Researcher: How does a binder grip a helical surface where glutamates crowd against hydrophobic side chains? Covering the greasy part risks stripping water from the charges. The target is a DED domain-containing protein from Pocillopora damicornis, and the binder is a nanobody.

Target: MAQSTPPPNISLPARNTAEFNAFLAKIADQITEEELEEMKFLCDRSQTNNSLPRGKLHAIINPREFLSFLRHHDKICLEDVSYLLWLLRNVGRSELAASVEEQDT

Starting nanobody: EVQLVESGGGVVQPGGSLRLSCVASRITFSGRVVAWYRQTPGNQRDWLATITIEDNQIYADSVKGRFTVSRDNAKNTVYLQMNSLRPEDTALYYCRDRNGNYWGQGTLVTVSS

Predicted starting complex, target first:
Amino acid sequence: MAQSTPPPNISLPARNTAEFNAFLAKIADQITEEELEEMKFLCDRSQTNNSLPRGKLHAIINPREFLSFLRHHDKICLEDVSYLLWLLRNVGRSELAASVEEQDT
Amino acid sequence: EVQLVESGGGVVQPGGSLRLSCVASRITFSGRVVAWYRQTPGNQRDWLATITIEDNQIYADSVKGRFTVSRDNAKNTVYLQMNSLRPEDTALYYCRDRNGNYWGQGTLVTVSS
Repeated sequence: MAQSTPPPNISLPARNTAEFNAFLAKIADQITEEELEEMKFLCDRSQTNNSLPRGKLHAIINPREFLSFLRHHDKICLEDVSYLLWLLRNVGRSELAASVEEQDT
Repeated sequence: EVQLVESGGGVVQPGGSLRLSCVASRITFSGRVVAWYRQTPGNQRDWLATITIEDNQIYADSVKGRFTVSRDNAKNTVYLQMNSLRPEDTALYYCRDRNGNYWGQGTLVTVSS
């Protein structure tokens, strides 16, 4: 009896890392290369305590990596995506920010 | 209707300077993200510089240190100051309102030796 079986359809709310990462990937696929560079710049200029490793930040070349990086360094999480919203608005993606707010309900 | 009109393009020698202007009508640039791009024939548009809603100035590596983006809200105008121009800077230059996705028609810059 080594196989785990998912529980039946139980109405427990489930929030987990995989669902959040899938959400971030969906957002990342809508970010352009110039928006990524703008967001990286804003991250670098906005930090006051060097909480984000600059060498790693500057080496990021795709948006999925970028959002993963922010999550790994506690800039965004399931409970608080306000930093992502600030970035999106500052690069002119207010419509995408609104979409993120709806998912954050 | 919304219009963005670029001006200030022309012919300049290498090492010279030009200042491009982008004037908006029917929208207010205050509180908007505005960016500059350029395009050569047969190539994709290249992003150059962005001015954010908080007036942070962000540059592509190819123009950093040579180009400066700025905003004058009283004139509803965004500028691109281009210094130390090179033949490789020859292109059609566009401004774009990133919030509404409006483009200008472009202004031609030719850098010739």

Modeller: Every structure and binding outcome here is computed, and none is measured. The target offers acidic E34, E35 and E38 alongside nonpolar F41, L42 and V91. Numbering is sequential along each chain, without an antibody scheme, and each candidate is built from and compared with the baseline, the best nanobody so far.

Researcher: Take E54D/Q57S/I58F in CDR2. E54 hydrogen-bonds to target W86, Q57 grazes target F41, and I58 rests on target E38, F41 and L42.

Modeller: Predicted affinity is lower, and no reliable binding arrangement emerges. Phenylalanine may crowd the site, but the changes cannot be judged separately.

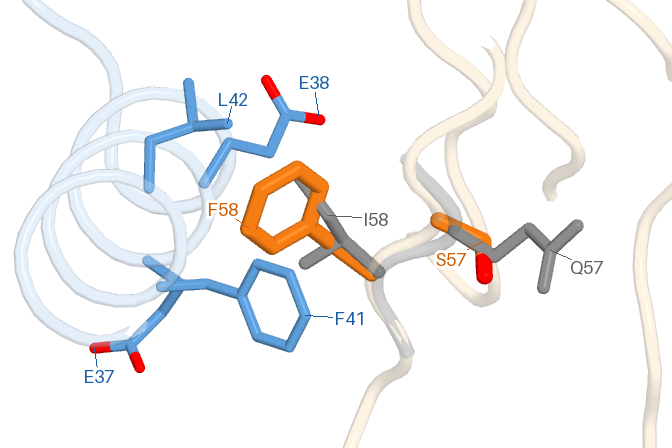
I58F and Q57S are overlaid on the baseline pose near target E38, F41 and L42, with old side chains gray, new ones orange and target residues blue. These views use one predicted model apiece and draw its polar contacts as dashes; some don't hold up in repeat predictions, and the text doesn't count them.

Researcher: What about V33Q/T50E/R98K? V33 in CDR1 touches target V91 and G92, and T50 in CDR2 hydrogen-bonds to target E38. R98 in CDR3 forms salt bridges with target E35 and E38 and hydrogen-bonds to the V91 backbone.

Modeller: The calculation disfavors it and cannot place the nanobody confidently. Glutamate may repel target E38, and lysine keeps arginine's charge without its spread of hydrogen-bond donors.

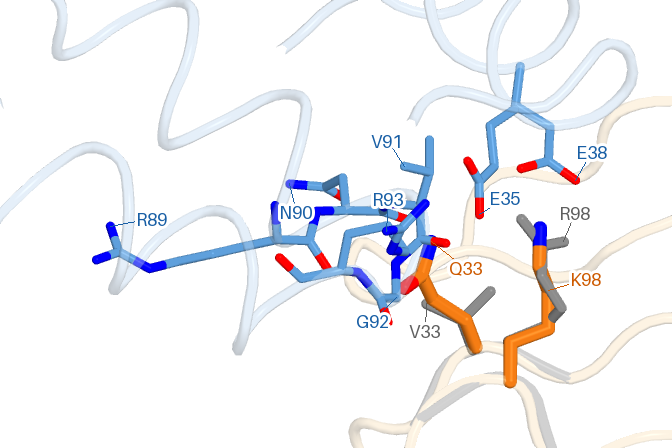
R98K and V33Q are laid onto the baseline pose beside target E35, E38, V91 and G92.

Researcher: And T52S/I58T/R98W? T52 in CDR2 only brushes target N90, while I58 supplies packing and R98 salt bridges.

Modeller: This is expected to hurt. The pose is uncertain, plausibly because both a positive charge and some hydrophobic surface disappear.

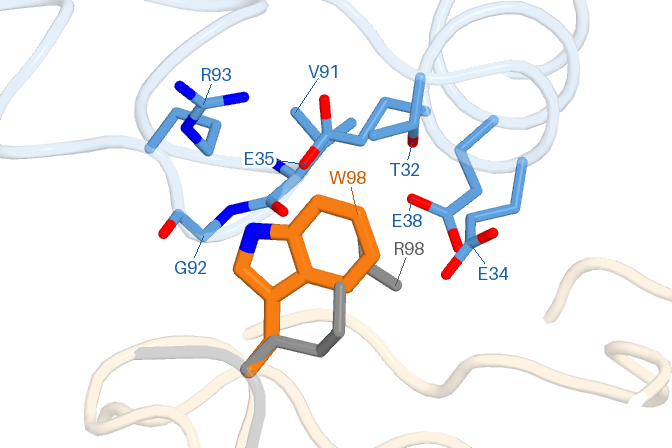
R98W is superimposed on the baseline pose near target E34, E35 and E38.

Researcher: T50R/E54T/R98I replaces the hydrogen-bond partners of target E38 and W86, plus the arginine bridging target E35 and E38. What follows?

Modeller: It is predicted to be deleterious, with no dependable placement. An arginine at binder position 50 apparently cannot stand in for R98, at least in this combination.

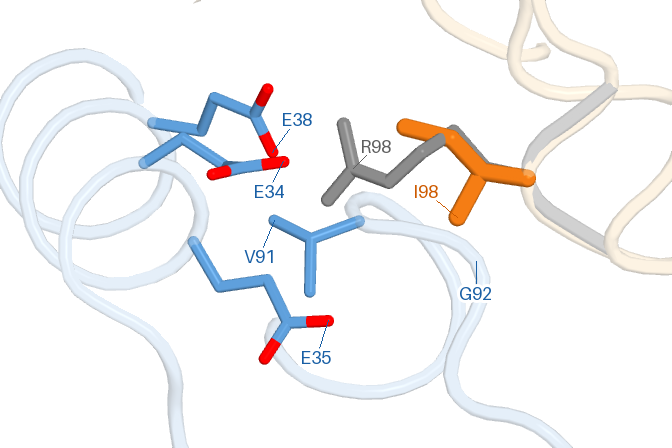
R98I appears on the baseline pose with target E35, E38 and V91.

Researcher: How does E54F/I58R/R98H fare? The old residues provide the bond to target W86, packing around target F41, and salt bridges, respectively.

Modeller: The modelled interface deteriorates, leaving the contacts unresolved. Histidine is mostly uncharged at neutral pH, which could matter here, though the other changes may contribute.

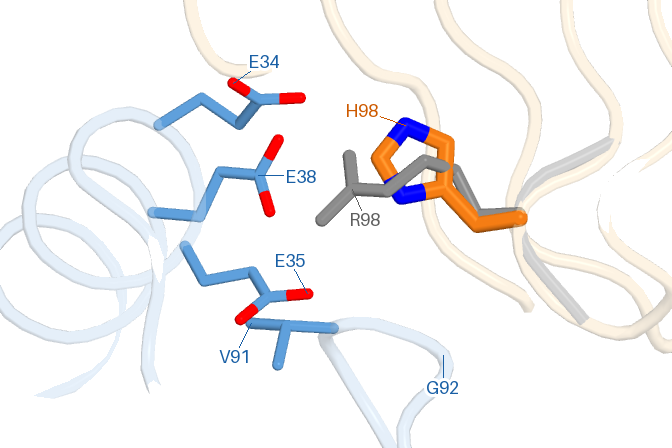
R98H is overlaid on the baseline pose by target E34, E35 and E38.

Researcher: V33I alone adds a carbon to the valine lying against target V91 and G92. What does that do?

Modeller: Predicted affinity is lower, and the binding geometry becomes doubtful. The valine may sit too close to the target to allow a larger side chain.

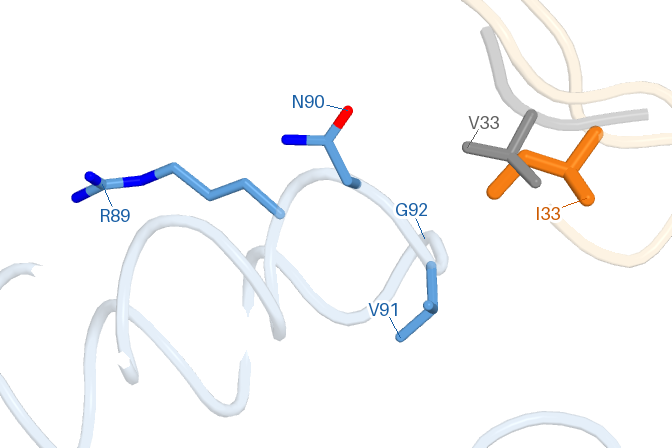
V33I is shown with target R89, N90, V91 and G92.

Researcher: And T50E by itself, where threonine both leans on and hydrogen-bonds to target E38?

Modeller: It is disfavored by the calculation, which finds no convincing pose. A longer, negatively charged side chain probably fits poorly beside that glutamate.

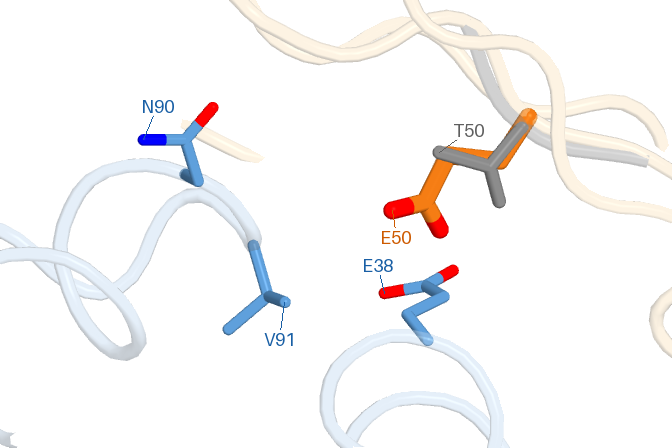
T50E is placed on the baseline pose near target E38, N90 and V91.

Researcher: E54D by itself shortens the acid that hydrogen-bonds to target W86. What happens?

Modeller: The modelled interface improves, and E54D enters the baseline. D54 keeps the bond to target W86 and adds one to N90, so the shorter reach seems to position its carboxylate better. This suggests the first candidate's trouble involves its other changes.

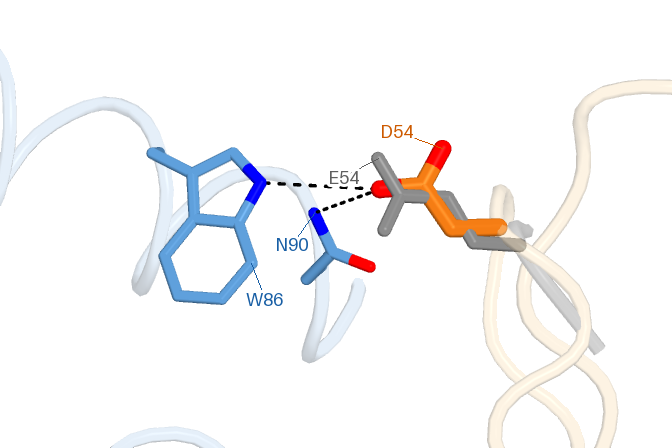
E54D is shown beside target W86 and N90.

Researcher: Binder T52 now sits against target N90 and hydrogen-bonds to it. What does T52L do?

Modeller: On this baseline it is expected to hurt. No trustworthy pose results, perhaps because leucine lacks the hydroxyl for that bond.

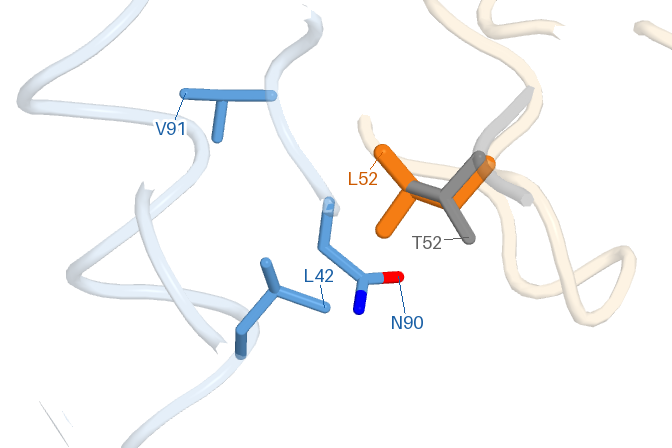
T52L is laid onto the baseline pose near target L42, N90 and V91.

Researcher: Consider T50R/I58K/R98L. T50 bonds to target E38, I58 covers target E38, F41 and L42, and R98 now pairs with target E34, E35 and E38.

Modeller: Predicted affinity is far lower, and the nanobody has no clear placement. Added positive charge seems insufficient on this acidic site when existing packing and salt bridges are sacrificed.

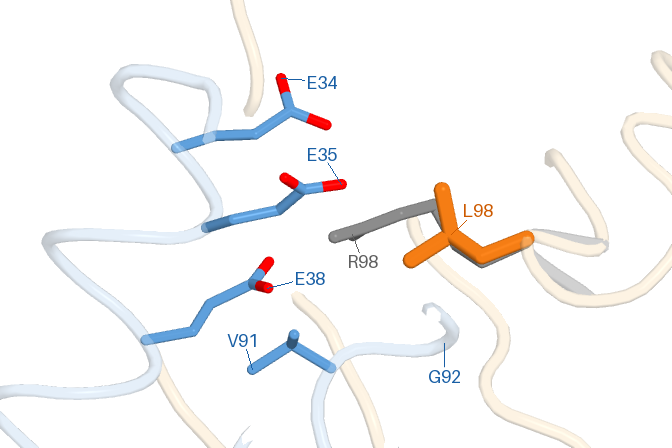
R98L is superimposed on the baseline pose with target E34, E35 and E38.

Researcher: What of N99Q in CDR3, where asparagine just skims target G92 and S94?

Modeller: It is predicted to be deleterious. Q99 settles against target G92, but binder R98 loses its salt bridge to target E35, a cost that may outweigh the new packing.

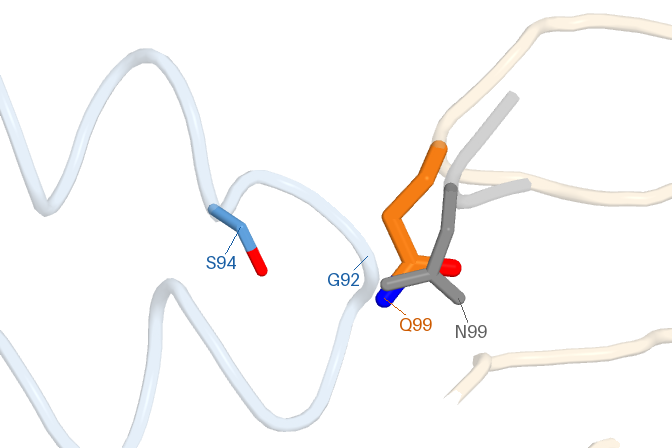
N99Q is shown next to target G92 and S94.

Researcher: And R98H alone, replacing the arginine that engages those glutamates and the target's V91 backbone?

Modeller: The modelled interface deteriorates sharply, with no credible pose. This isolates position 98, where histidine probably lacks both the reach and the steady charge required.

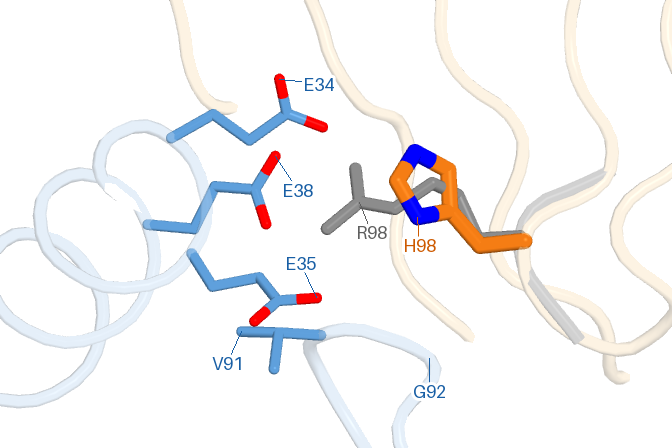
R98H sits on the baseline pose near target E34, E35, E38 and V91.

Researcher: How about T52L/I58V/N99Q? T52 bonds to target N90, I58 lies on target E38, F41 and L42, and N99 grazes target G92 and S94.

Modeller: Predicted affinity is far higher, and all three changes join E54D in the baseline. L52 nestles against target E38, L42 and V91, V58 retains target E38 and F41, and Q99 meets target G92. Binder W47 lets go of target E38, and binder N56 leaves target L42.

T52L and N99Q are each disfavored alone, so context matters. The smaller valine may make room for leucine at target L42, but without I58V tested alone, no single change earns the credit.

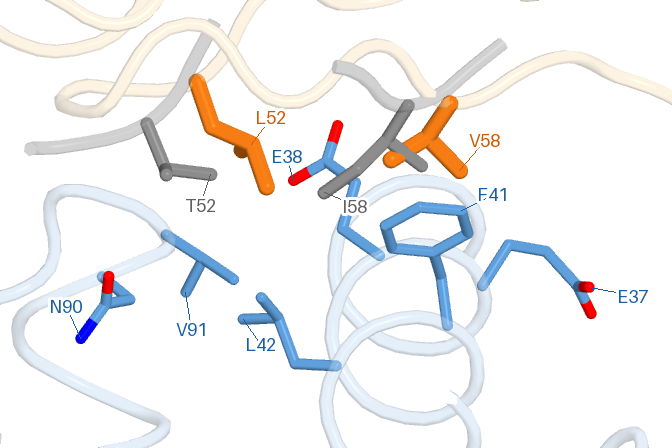
I58V and T52L are shown among target E38, F41, L42 and V91.

Researcher: Then L52F/V58G/R98P? L52 and V58 make the packing just described, and R98 now bridges only to target E38.

Modeller: The calculation strongly disfavors it and yields no reliable complex. Phenylalanine may be too bulky, glycine offers no side chain, and proline removes the charge while constraining the loop. Any of these could be responsible.

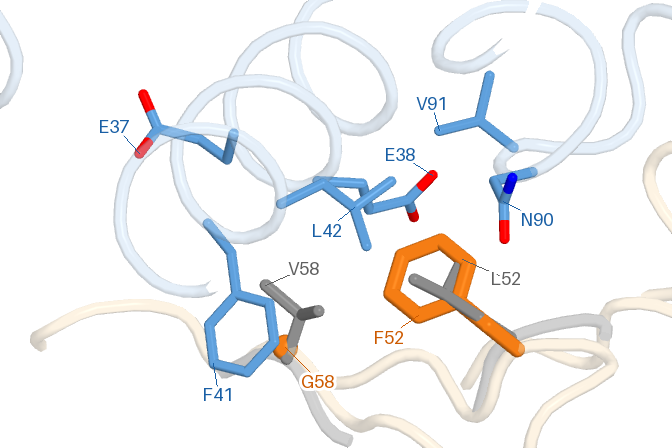
L52F and V58G are overlaid on the baseline pose by target E38, F41, L42 and V91.

Researcher: T50D puts a short acid in place of the threonine bonded to target E38. How does it compare?

Modeller: It is expected to hurt greatly, and the pose is unresolved. As with T50E, repulsion from target E38 is a likely cause.

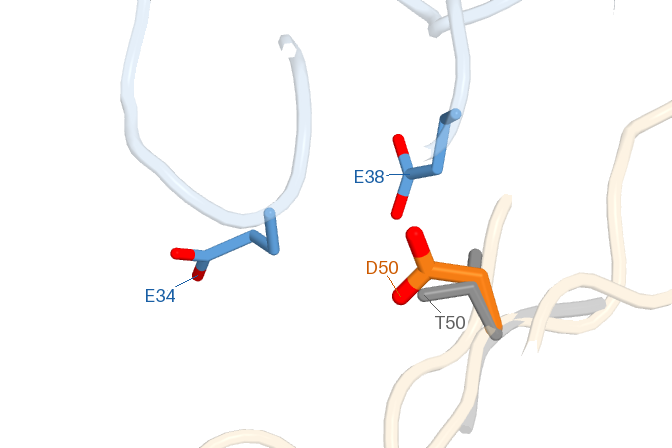
T50D appears on the baseline pose beside target E34 and E38.

Researcher: What about D54A, given that D54 in this baseline only brushes target N90?

Modeller: It is predicted to be roughly neutral, and the baseline keeps D54. Alanine makes no lasting contact, and binder L52 loses its contact with target V91. The aspartate's earlier hydrogen bonds are already absent, which may explain why removing it matters little.

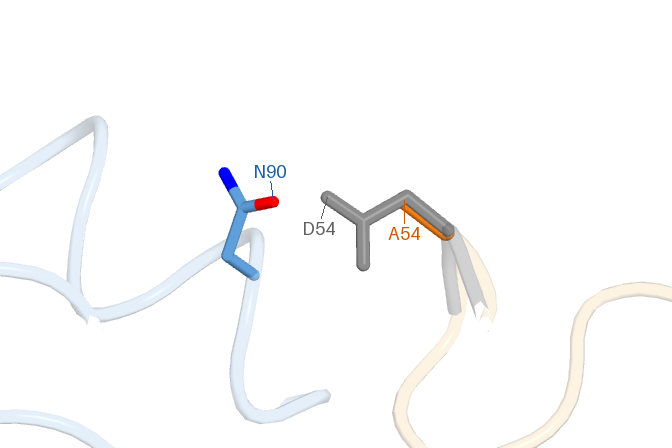
D54A is shown with target N90.

Researcher: T50Y swaps the threonine bonded to target E38 for an aromatic residue with its own hydroxyl. What results?

Modeller: Predicted affinity is much lower. Y50 still bonds to target E38 and also touches F41, but the nanobody shifts. Binder V33 trades target V91 for N90, binder W47 and L52 gain target F41 and W86 respectively, and framework Y37 loses its hold on target E34. The ring's bulk probably displaces the surrounding contacts.

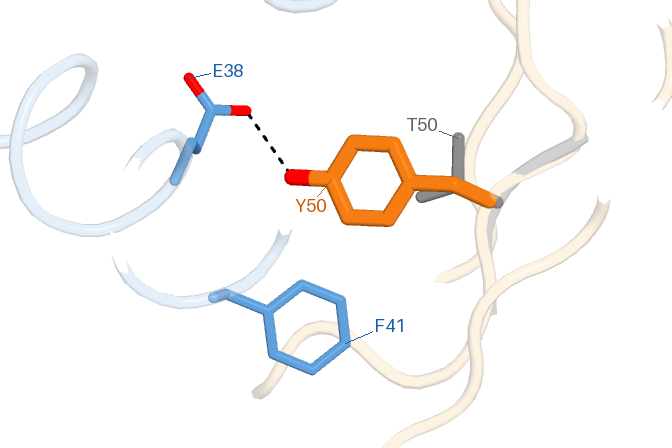
T50Y is shown near target E38 and F41, with the old binder laid onto the new pose.

Researcher: And T50A/N56S/R96S? T50 bonds to target E38, N56 in CDR2 now touches target F41 and hydrogen-bonds to R45, and R96 in CDR3 forms a salt bridge with target E34.

Modeller: The modelled interface deteriorates greatly. In a different pose, A50 rests on target F41, S56 skims target W86, and S96 has no steady partner. Losing several polar anchors together probably frees the nanobody to reorient, though their shares are unknown.

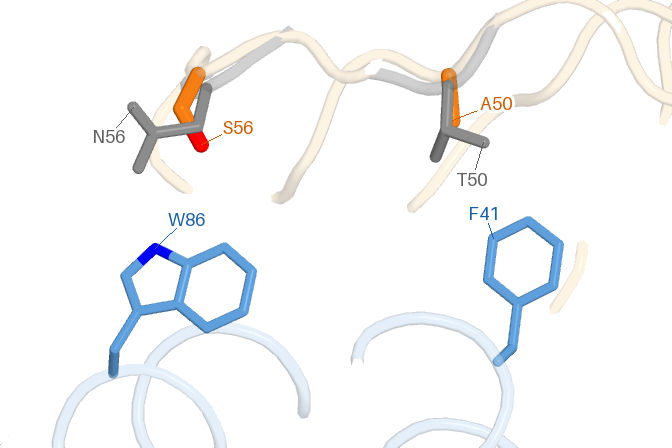
N56S and T50A are shown near target F41 and W86, with the old binder overlaid on the new pose.

Researcher: Which design comes out best overall?

Modeller: The one carrying T52L/E54D/I58V/N99Q. The calculation favors it far above the start, although its predicted interface is only moderately confident.

Final nanobody: EVQLVESGGGVVQPGGSLRLSCVASRITFSGRVVAWYRQTPGNQRDWLATILIDDNQVYADSVKGRFTVSRDNAKNTVYLQMNSLRPEDTALYYCRDRQGNYWGQGTLVTVSS

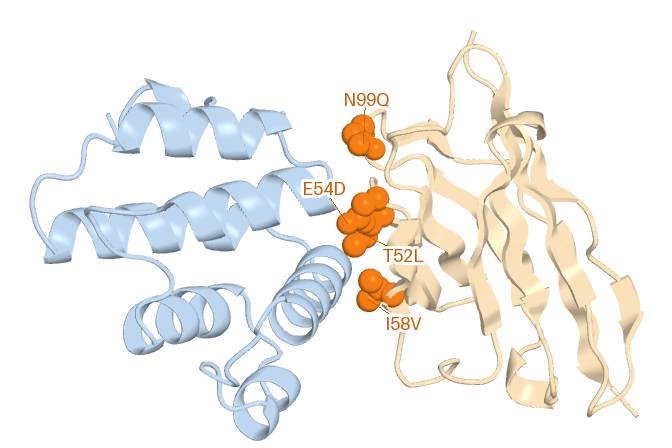
The whole final complex shows the target in pale blue, the binder in pale orange and side chains that differ from the start as orange spheres.

Researcher: So what does this target want from a binder?

Modeller: The predictions favor precisely placed partners for its glutamates: binder Y37 and R96 for target E34, and binder T50 and R98 for target E38. Single changes support a small, neutral hydroxyl side chain at 50 and arginine at 98, whereas the case for Y37 and R96 rests mainly on their contacts.

Over target F41, L42 and V91, they favor aliphatic side chains sized to fit together, with binder V33 kept small and L52 accompanied by V58 and Q99, the latter lying against target G92. Binder W47 adds packing on target E34 and E37, and binder N56 bonds to target R45, while position 54 tolerates alanine in this setting.

They disfavor acids or a bulky ring at binder position 50, extra bulk at 33, and giving up R98, even when positive charge is added elsewhere.